The binder covers a largely hydrophobic surface on acetylornithine aminotransferase from Actinomycetes. This surface runs from a helix near the start of the chain, flanked by arginines, across neighboring loops to the beginning of the last helix.

Target sequence: MCTAAALAVLRTLATEGLVRRADVLGKTLRQGIESLGHPLVDHVRGRGLLLGIVLTAQQAKTAEAAARDAGYLVNAAARDVIRLAPPLIITEAQLDGFVHALPGILDTAGAQT

Starting binder, a minibinder of 79 residues: DDEEALKELAKDADDIFAEVAEKNPPKNPFGPISPEQMAKILADLAKGFKKLLPKYSPELVAAKFDLIVEILIANNRAQ

A model of the two together, with the target as the first chain:
Amino acid sequence: MCTAAALAVLRTLATEGLVRRADVLGKTLRQGIESLGHPLVDHVRGRGLLLGIVLTAQQAKTAEAAARDAGYLVNAAARDVIRLAPPLIITEAQLDGFVHALPGILDTAGAQT
Amino acid sequence: DDEEALKELAKDADDIFAEVAEKNPPKNPFGPISPEQMAKILADLAKGFKKLLPKYSPELVAAKFDLIVEILIANNRAQ
């Protein structure tokens, strides 16, 4: 039977391991988005897998709709911010797939001005 | 002494999680994990954790598994 102290250590180690995973995957996602150089992307903010794409125009709602049509559930958190919250089990391949789809998503959003 | 064993279990558990994630890419990227996929993921995690017996006691393996599952479910609900 585990003691309360042992359970606390196990919980801390589990949390730290999964936070580390989120940080590594989040860095991949952020770097991918920033490397696109897309004119609608001002910068990326946030930490781990909870990221926000800050846009250069108030196109977050049109981008949200275009992303949904492309198969990606993202949220317009502000008029110019797209919130990303991929699940903890997301793979690097799936993150790369989103990054590759993002220019088309943003181009569609920009065309709807 | 026991702290070193807990750290080794944590590393093995993180490796199992990464392996299970690679085998179970979400059907809808960026969406929540469906109940069907969650059941498959939990079953795969259980299989992976069972392989840690006899290296670790059954009580430690079960406790670690339960904590990982709790975090995964909470993360999925927060999305």
């Amino acid at each position: 039977m585990c003691t309360a102290a042992a359970l606390a250590v196990l919980r801390t180690l589990a949390t730290e391991g999964l936070v580390r995973r989120a940080d590594v995957l989040g860095k991949t996602l952020r770097q991918g988005i920033e490397s696109l150089g897309h004119p609608l992307v001002d910068h990326v903010r946030g930490r781990g897998l909870l990221l926000g794409i800050v846009l250069t125009a108030q196109q977050a709602k049109t981008a949200e709709a275009a992303a949904r049509d492309a198969g990606y559930l993202v949220n317009a958190a502000a008029r110019d911010v797209i919130r990303l919250a991929p699940p903890l089990i997301i793979t690097e391949a799936q993150l790369d797939g989103f990054v590759h789809a993002l220019p088309g998503i943003l181009d569609t959003a920009g065309a709807q001005t | 002494d026991d702290e070193e064993a807990l750290k080794e279990l944590a590393k093995d558990a993180d490796d199992i999680f990464a392996e299970v994630a690679e085998k179970n890419p979400p059907k809808n990227p960026f969406g929540p994990i469906s109940p069907e996929q969650m059941a498959k993921i939990l079953a795969d995690l259980a299989k992976g954790f069972k392989k840690l017996l006899p290296k670790y006691s059954p009580e430690l393996v079960a406790a670690k598994f339960d904590l990982i599952v709790e975090i995964l479910i909470a993360n999925n609900r927060a999305q």

The binder's first and third helices lie against the target's early helix, while the loop after its first helix reaches toward target Y72, P87 and Q94. Every structure here, and every gain, loss or lack of change, is a computational estimate rather than a measurement. Each mutant is made from the current lead, initially the starting binder, and compared with it.

## Mutant 1: Q79N

Binder Q79, the C-terminal residue, only grazes target A85 and P86. What does shortening it with Q79N do?

Result: The mutant ranks about level and is not kept. The asparagine rests against target A85, and binder F30 adds contact with target I90. A similar amide at a probably mobile chain end seems to matter little.

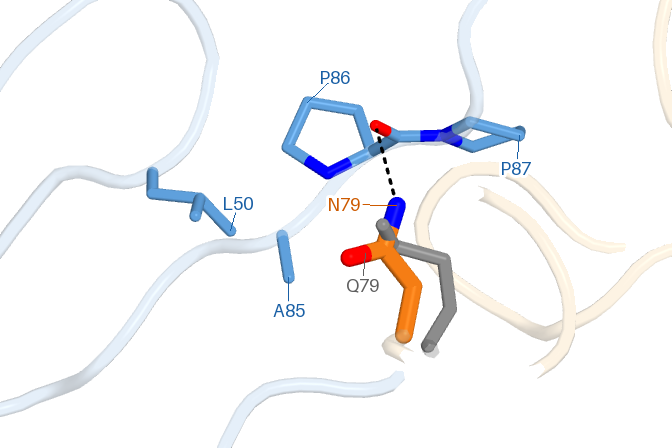
Q79N near target A85, P86 and P87, with the old side chain gray, the new one orange and target residues blue. Only one of the repeated predictions is pictured each time, with dashes for its possible hydrogen bonds; the text counts only contacts that most of the models share.

## Mutant 2: A21T

Binder A21, in the first helix, sits against target I89. How does A21T fare?

Result: The modelled interface deteriorates sharply, and alanine stays. Threonine touches target I89 and hydrogen-bonds to target R21, but binder F17 loses its contact with target I89. The extra bulk probably disturbs a close fit, at a cost the hydrogen bond cannot repay.

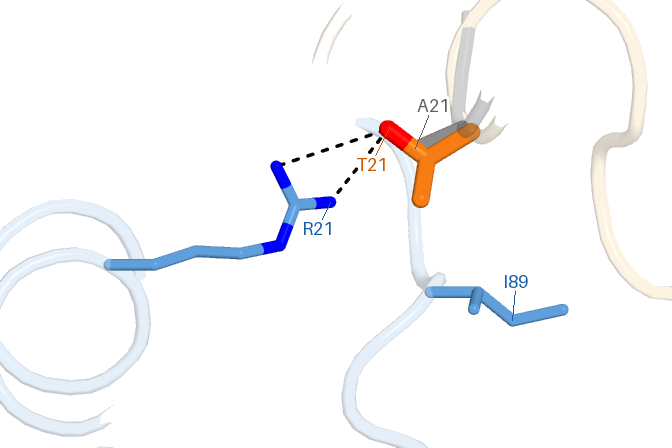
A21T beside target R21 and I89.

## Mutant 3: F30V

From the binder's loop, F30 reaches target Y72, L84, P86, L95 and F98. What follows from F30V?

Result: Predicted affinity decreases greatly, so the lead is unchanged. Valine meets target Y72, V74 and F98 but misses L84, P86 and L95. It is likely too short to fill this hydrophobic pocket.

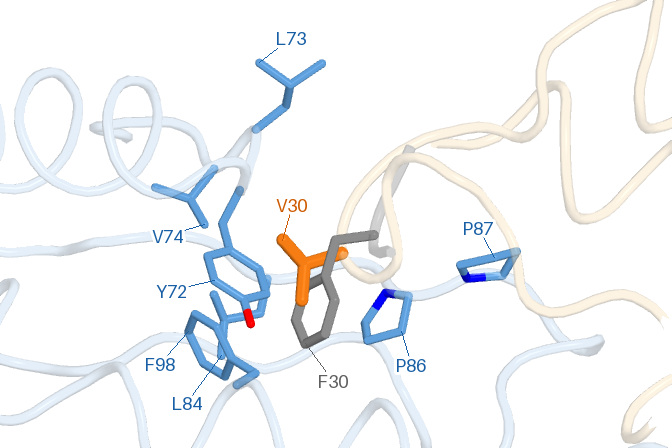
F30V among target Y72, V74, L84, P86 and F98.

## Mutant 4: A63F

Binder A63, in the third helix, lies just within reach of target C2, L7 and L10. What is the effect of A63F?

Result: The ranking hardly moves, and the mutation is left out. The ring settles against target L7 and L10, and binder L9 and L60 also meet target L10, while binder I68 loses target A14. These gains and losses may offset each other.

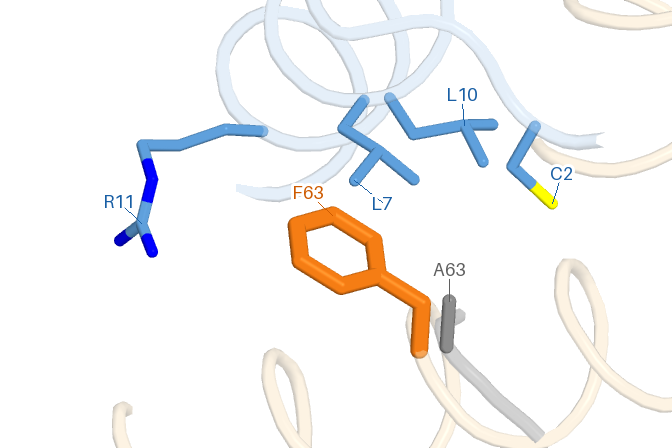
A63F near target C2, L7, L10 and R11.

## Mutant 5: F17L

Binder F17, in the first helix, contacts target L18, R21, L88 and I89. How does F17L compare?

Result: The mutation is computed to be neutral and is not adopted. Leucine keeps only target L18, while binder L72 picks up target L88. Holding L18, with a neighbor covering some of the vacated surface, may be enough.

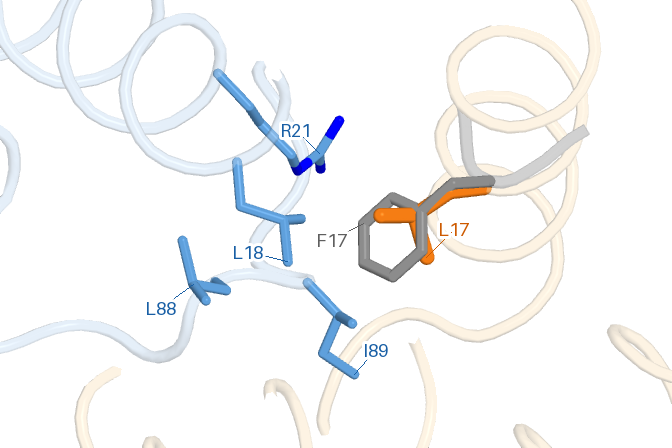
F17L facing target L18, R21, L88 and I89.

## Mutant 6: I41V

Binder I41, in the second helix, leans on target I89. What happens when I41V removes a methyl group?

Result: The modelled interface improves, and this mutant becomes the current lead. Valine only brushes target I89, while binder F30 gains contact with target I90. The smaller side chain may let the binder's loop settle more comfortably, though the contacts alone do not establish this.

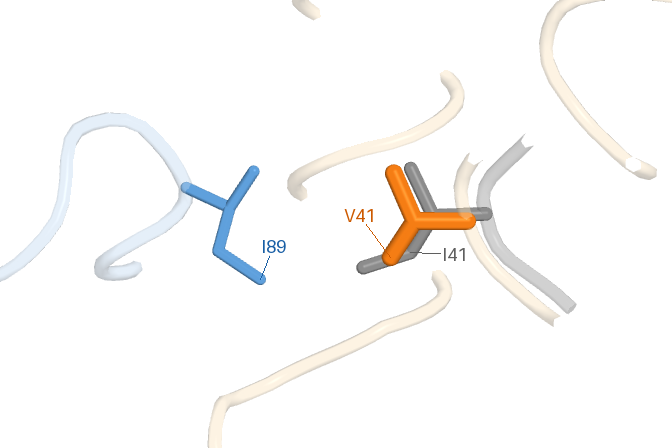
I41V next to target I89.

## Mutant 7: D14G

Binder D14, in the first helix, forms a salt bridge with target R20. Where does D14G rank?

Result: It ranks far worse and is discarded. Glycine makes no lasting contact with the target. Binder F30 also loses target L29, and binder I68 loses target A14. Glycine offers nothing to replace the salt bridge and probably loosens the helix too.

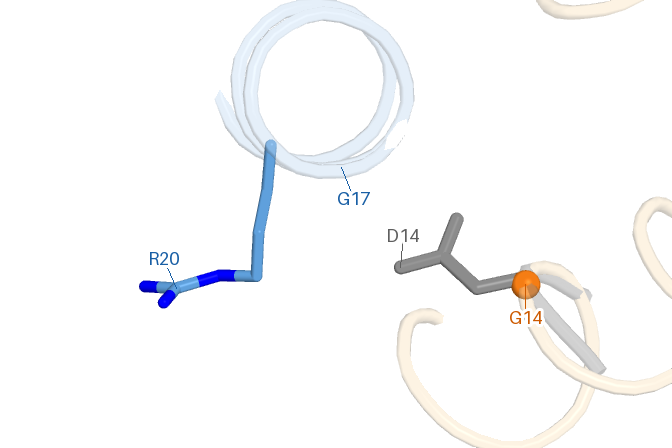
D14G opposite target G17 and R20.

## Mutant 8: D14S

The current lead still pairs binder D14 with target R20. What does a small polar side chain do here, in D14S?

Result: Predicted affinity decreases, and aspartate stays. Serine just skims target G17. It appears too small to supply a useful contact in exchange for the salt bridge.

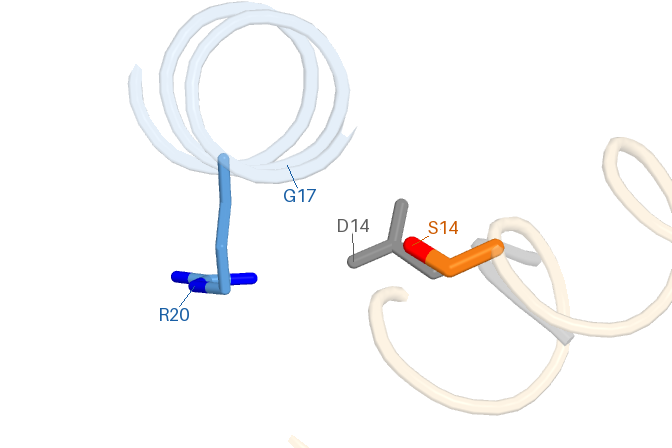
D14S with target G17 and R20.

## Mutant 9: I33F

Binder I33, in the loop, lies against target P87 and I89. How does the interface respond to I33F?

Result: The mutation is computed to be strongly unfavorable and is dropped. The ring touches target I89, but both it and binder P26 miss target P87, and binder F30 loses target L29. Although binder N75 gains a hydrogen bond to the backbone of target L88, the bulky ring likely pushes the loop out of position.

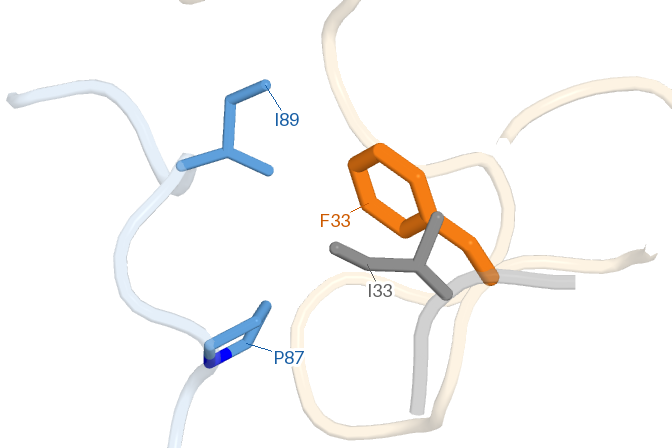
I33F beside target P87 and I89.

## Mutant 10: P25S

Binder P25, also in the loop, makes only glancing contact with target T91 and Q94. What comes of P25S?

Result: The mutant ranks worse, so proline remains. Serine grazes target Q94, and binder E22 gains target T91, but binder P26 loses target I90. Proline restricts the backbone, so its likely role is to hold its neighbor in place.

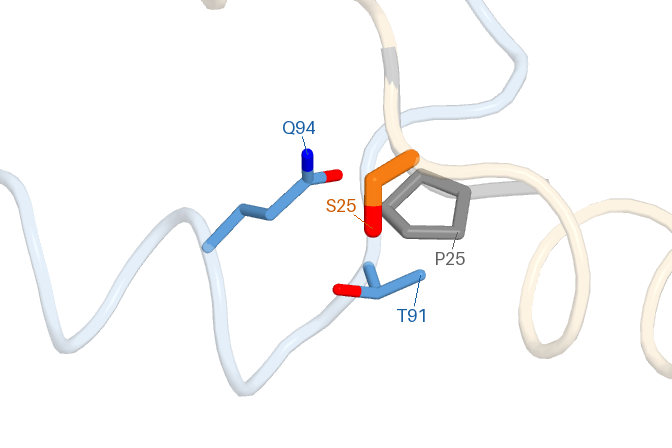
P25S near target T91 and Q94.

## Mutant 11: D14E

Binder D14 reaches target R20 with a short acidic side chain. What does lengthening it with D14E do?

Result: Predicted affinity is essentially unchanged, and the lead stands. Glutamate keeps the salt bridge and adds contact with target G17. The site seems to accommodate either acid.

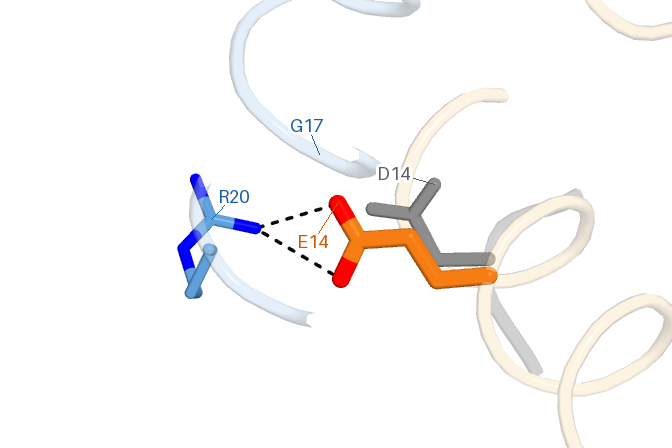
D14E facing target G17 and R20.

## Mutant 12: E70Q

Binder E70, in the third helix, forms a salt bridge with target R11. What is the outcome of removing its charge with E70Q?

Result: The mutant ranks about the same and is not carried forward. Glutamine has no persistent target contact. The salt bridge apparently adds little, perhaps because water competes for both charges.

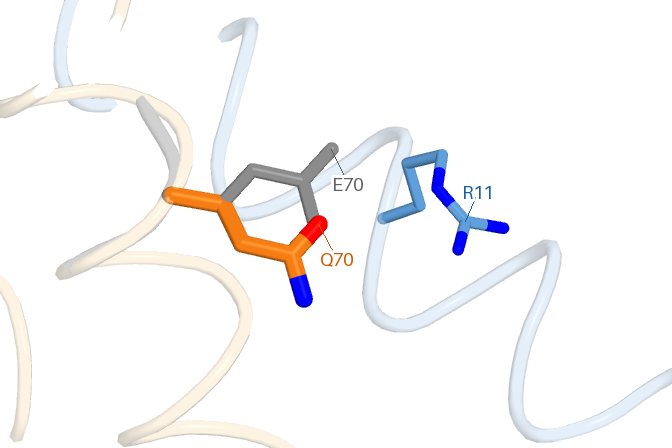
E70Q near target R11.

## Mutant 13: F17M

The ring of binder F17 spans target L18, R21, L88 and I89. How does a flexible, unbranched side chain fare, in F17M?

Result: The modelled interface deteriorates, and phenylalanine stays. Methionine retains only target I89. Binder L72 gains target L88, while binder F30 loses target I90. Since the tolerated leucine kept target L18 and methionine does not, that contact may be the important one.

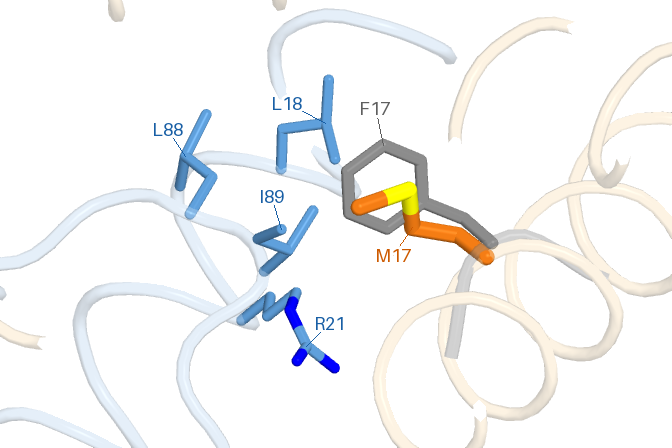
F17M among target L18, R21, L88 and I89.

## Mutant 14: G31K

Binder G31, in the loop, comes only lightly against target L73 and P87. What does G31K bring about?

Result: Predicted affinity increases, and G31K joins I41V in the current lead. Lysine lies against target L73, and binder P29 gains target Q94, although binder F30 gives up target L29, I90 and L95. The hydrocarbon stem of lysine probably covers the leucine while its charge stays in water. Replacing glycine may also steady the loop.

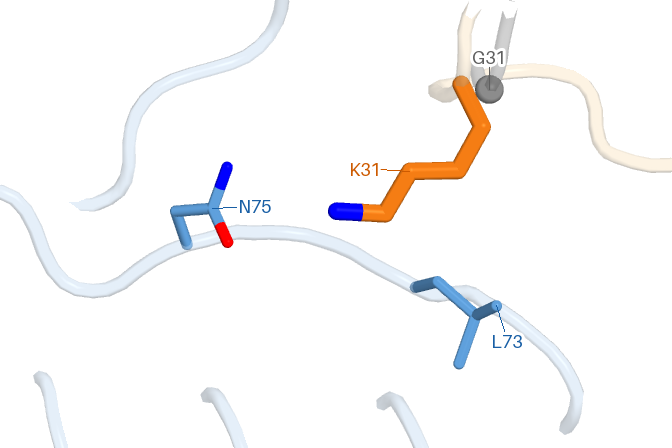
G31K beside target L73 and N75.

## Mutant 15: K64M

Binder K64, in the third helix, touches target A14 and hydrogen-bonds to the backbone of target L10. How does K64M rank?

Result: It ranks better and takes over as the current lead. Methionine gives up the hydrogen bond and nestles against target L10 and A14. Binder L6, K7 and L60 gain contacts with target A6, L13 and C2, respectively. An uncharged side chain of similar length likely suits this nonpolar face, since burying a charge is costly.

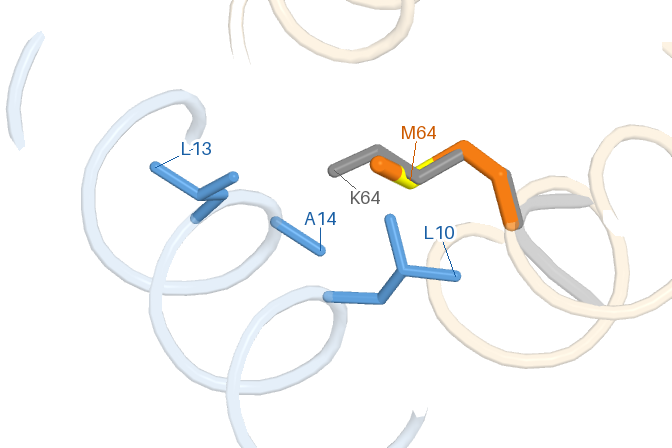
K64M against target L10, L13 and A14.

## Mutant 16: D14L

In the current lead, binder D14 touches target G17 as well as pairing with target R20. What happens with the nonpolar replacement D14L?

Result: The computed effect is neutral, and aspartate is retained. Leucine trades the salt bridge for contact with target L18 and keeps G17. Charge is thus apparently dispensable here if hydrophobic contact replaces it, something glycine and serine cannot provide.

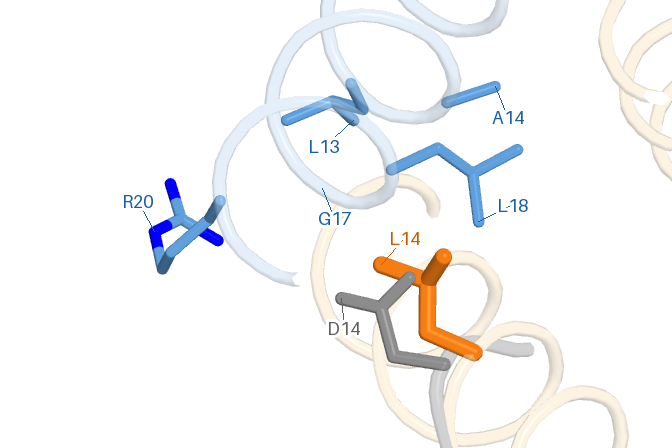
D14L near target L13, A14, G17, L18 and R20.

## Mutant 17: F30Y

Binder F30 now sits among target Y72, V74, L84, P86 and F98. What does adding a hydroxyl with F30Y do?

Result: Predicted affinity decreases steeply, so the mutant is set aside. Tyrosine keeps target Y72, P86 and F98 and gains I90, but loses V74 and L84. Binder P29 shifts from target Y72 to I90. The hydroxyl probably fits poorly in the oily pocket, which, given the valine result, appears selective for both size and polarity.

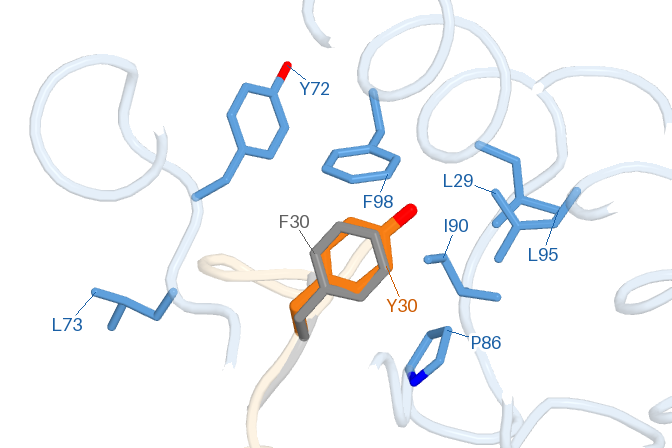
F30Y among target Y72, P86, I90, L95 and F98.

## Mutant 18: L67F

Binder L67, in the third helix, rests on target L10 and R11. How does the larger ring of L67F compare?

Result: The modelled interface holds steady, and leucine stays. Phenylalanine touches the same target residues, and binder L9 adds contact with target L10. There seems to be room for a ring but little to gain from one.

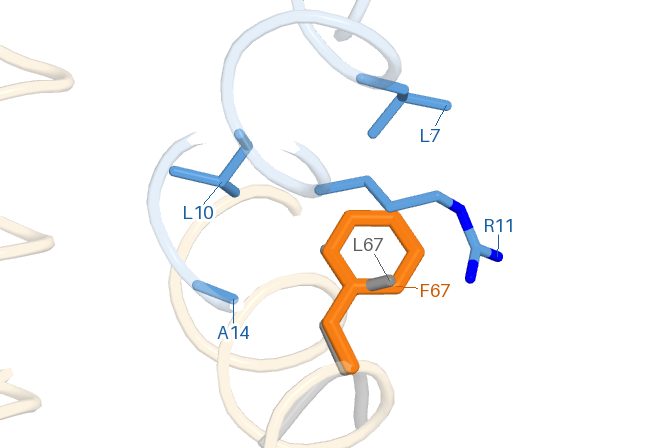
L67F beside target L7, L10, R11 and A14.

## Mutant 19: A21W

The methyl group of binder A21 meets target I89. What is the effect of A21W?

Result: The mutant ranks far worse and is not kept. The prediction cannot place it on the target reliably, so its contacts are unknown. Together with the threonine result, this suggests there is little room for anything larger than alanine.

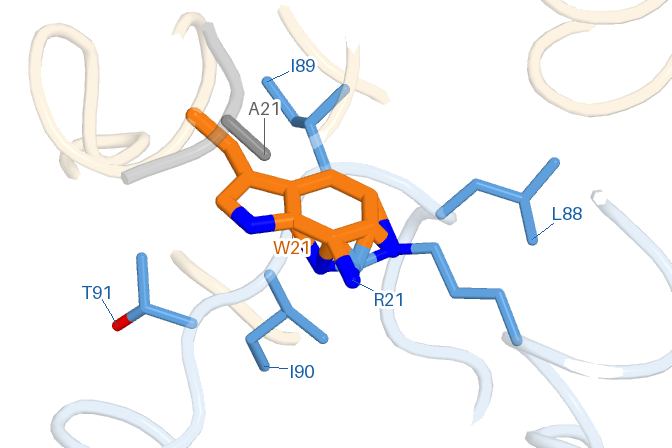
A21W with target R21, L88, I89, I90 and T91.

## The final design

The best design combines I41V, G31K and K64M. It ranks far better than the starting binder, and its interface is predicted with confidence.

Final binder: DDEEALKELAKDADDIFAEVAEKNPPKNPFKPISPEQMAKVLADLAKGFKKLLPKYSPELVAAMFDLIVEILIANNRAQ

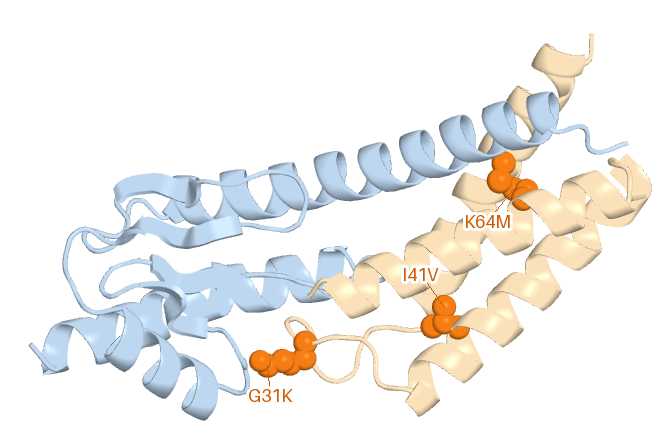
The whole final complex, with the target pale blue, the binder pale orange and the side chains that differ from the start as orange spheres.

## What this target wants

The predictions favor a close hydrophobic fit around the target's loops. Binder position 30 does best with phenylalanine, in the pocket lined by target Y72, V74, L84, P86 and F98. Around target I89, they favor alanine at binder position 21, isoleucine at 33 and valine at 41. Proline at binder position 25 appears to support the loop, and lysine at 31 adds contact with target L73.

Along the target's early helix, the predictions favor methionine over lysine at binder position 64, against target L10 and A14. Binder position 17 accepts phenylalanine or leucine, both of which reach target L18. Position 14 needs either an acid that pairs with target R20 or a hydrophobic side chain such as leucine. Binder positions 63, 67, 70 and 79 are indifferent to the replacements tried.

The predictions argue most strongly against added bulk at binder positions 21 and 33, a smaller or more polar side chain at 30, and glycine at 14. Serine at 14 or 25 and methionine at 17 are also computed to be unfavorable. An extra hydrogen bond or contact does not by itself raise predicted affinity, particularly when it disturbs the packing nearby.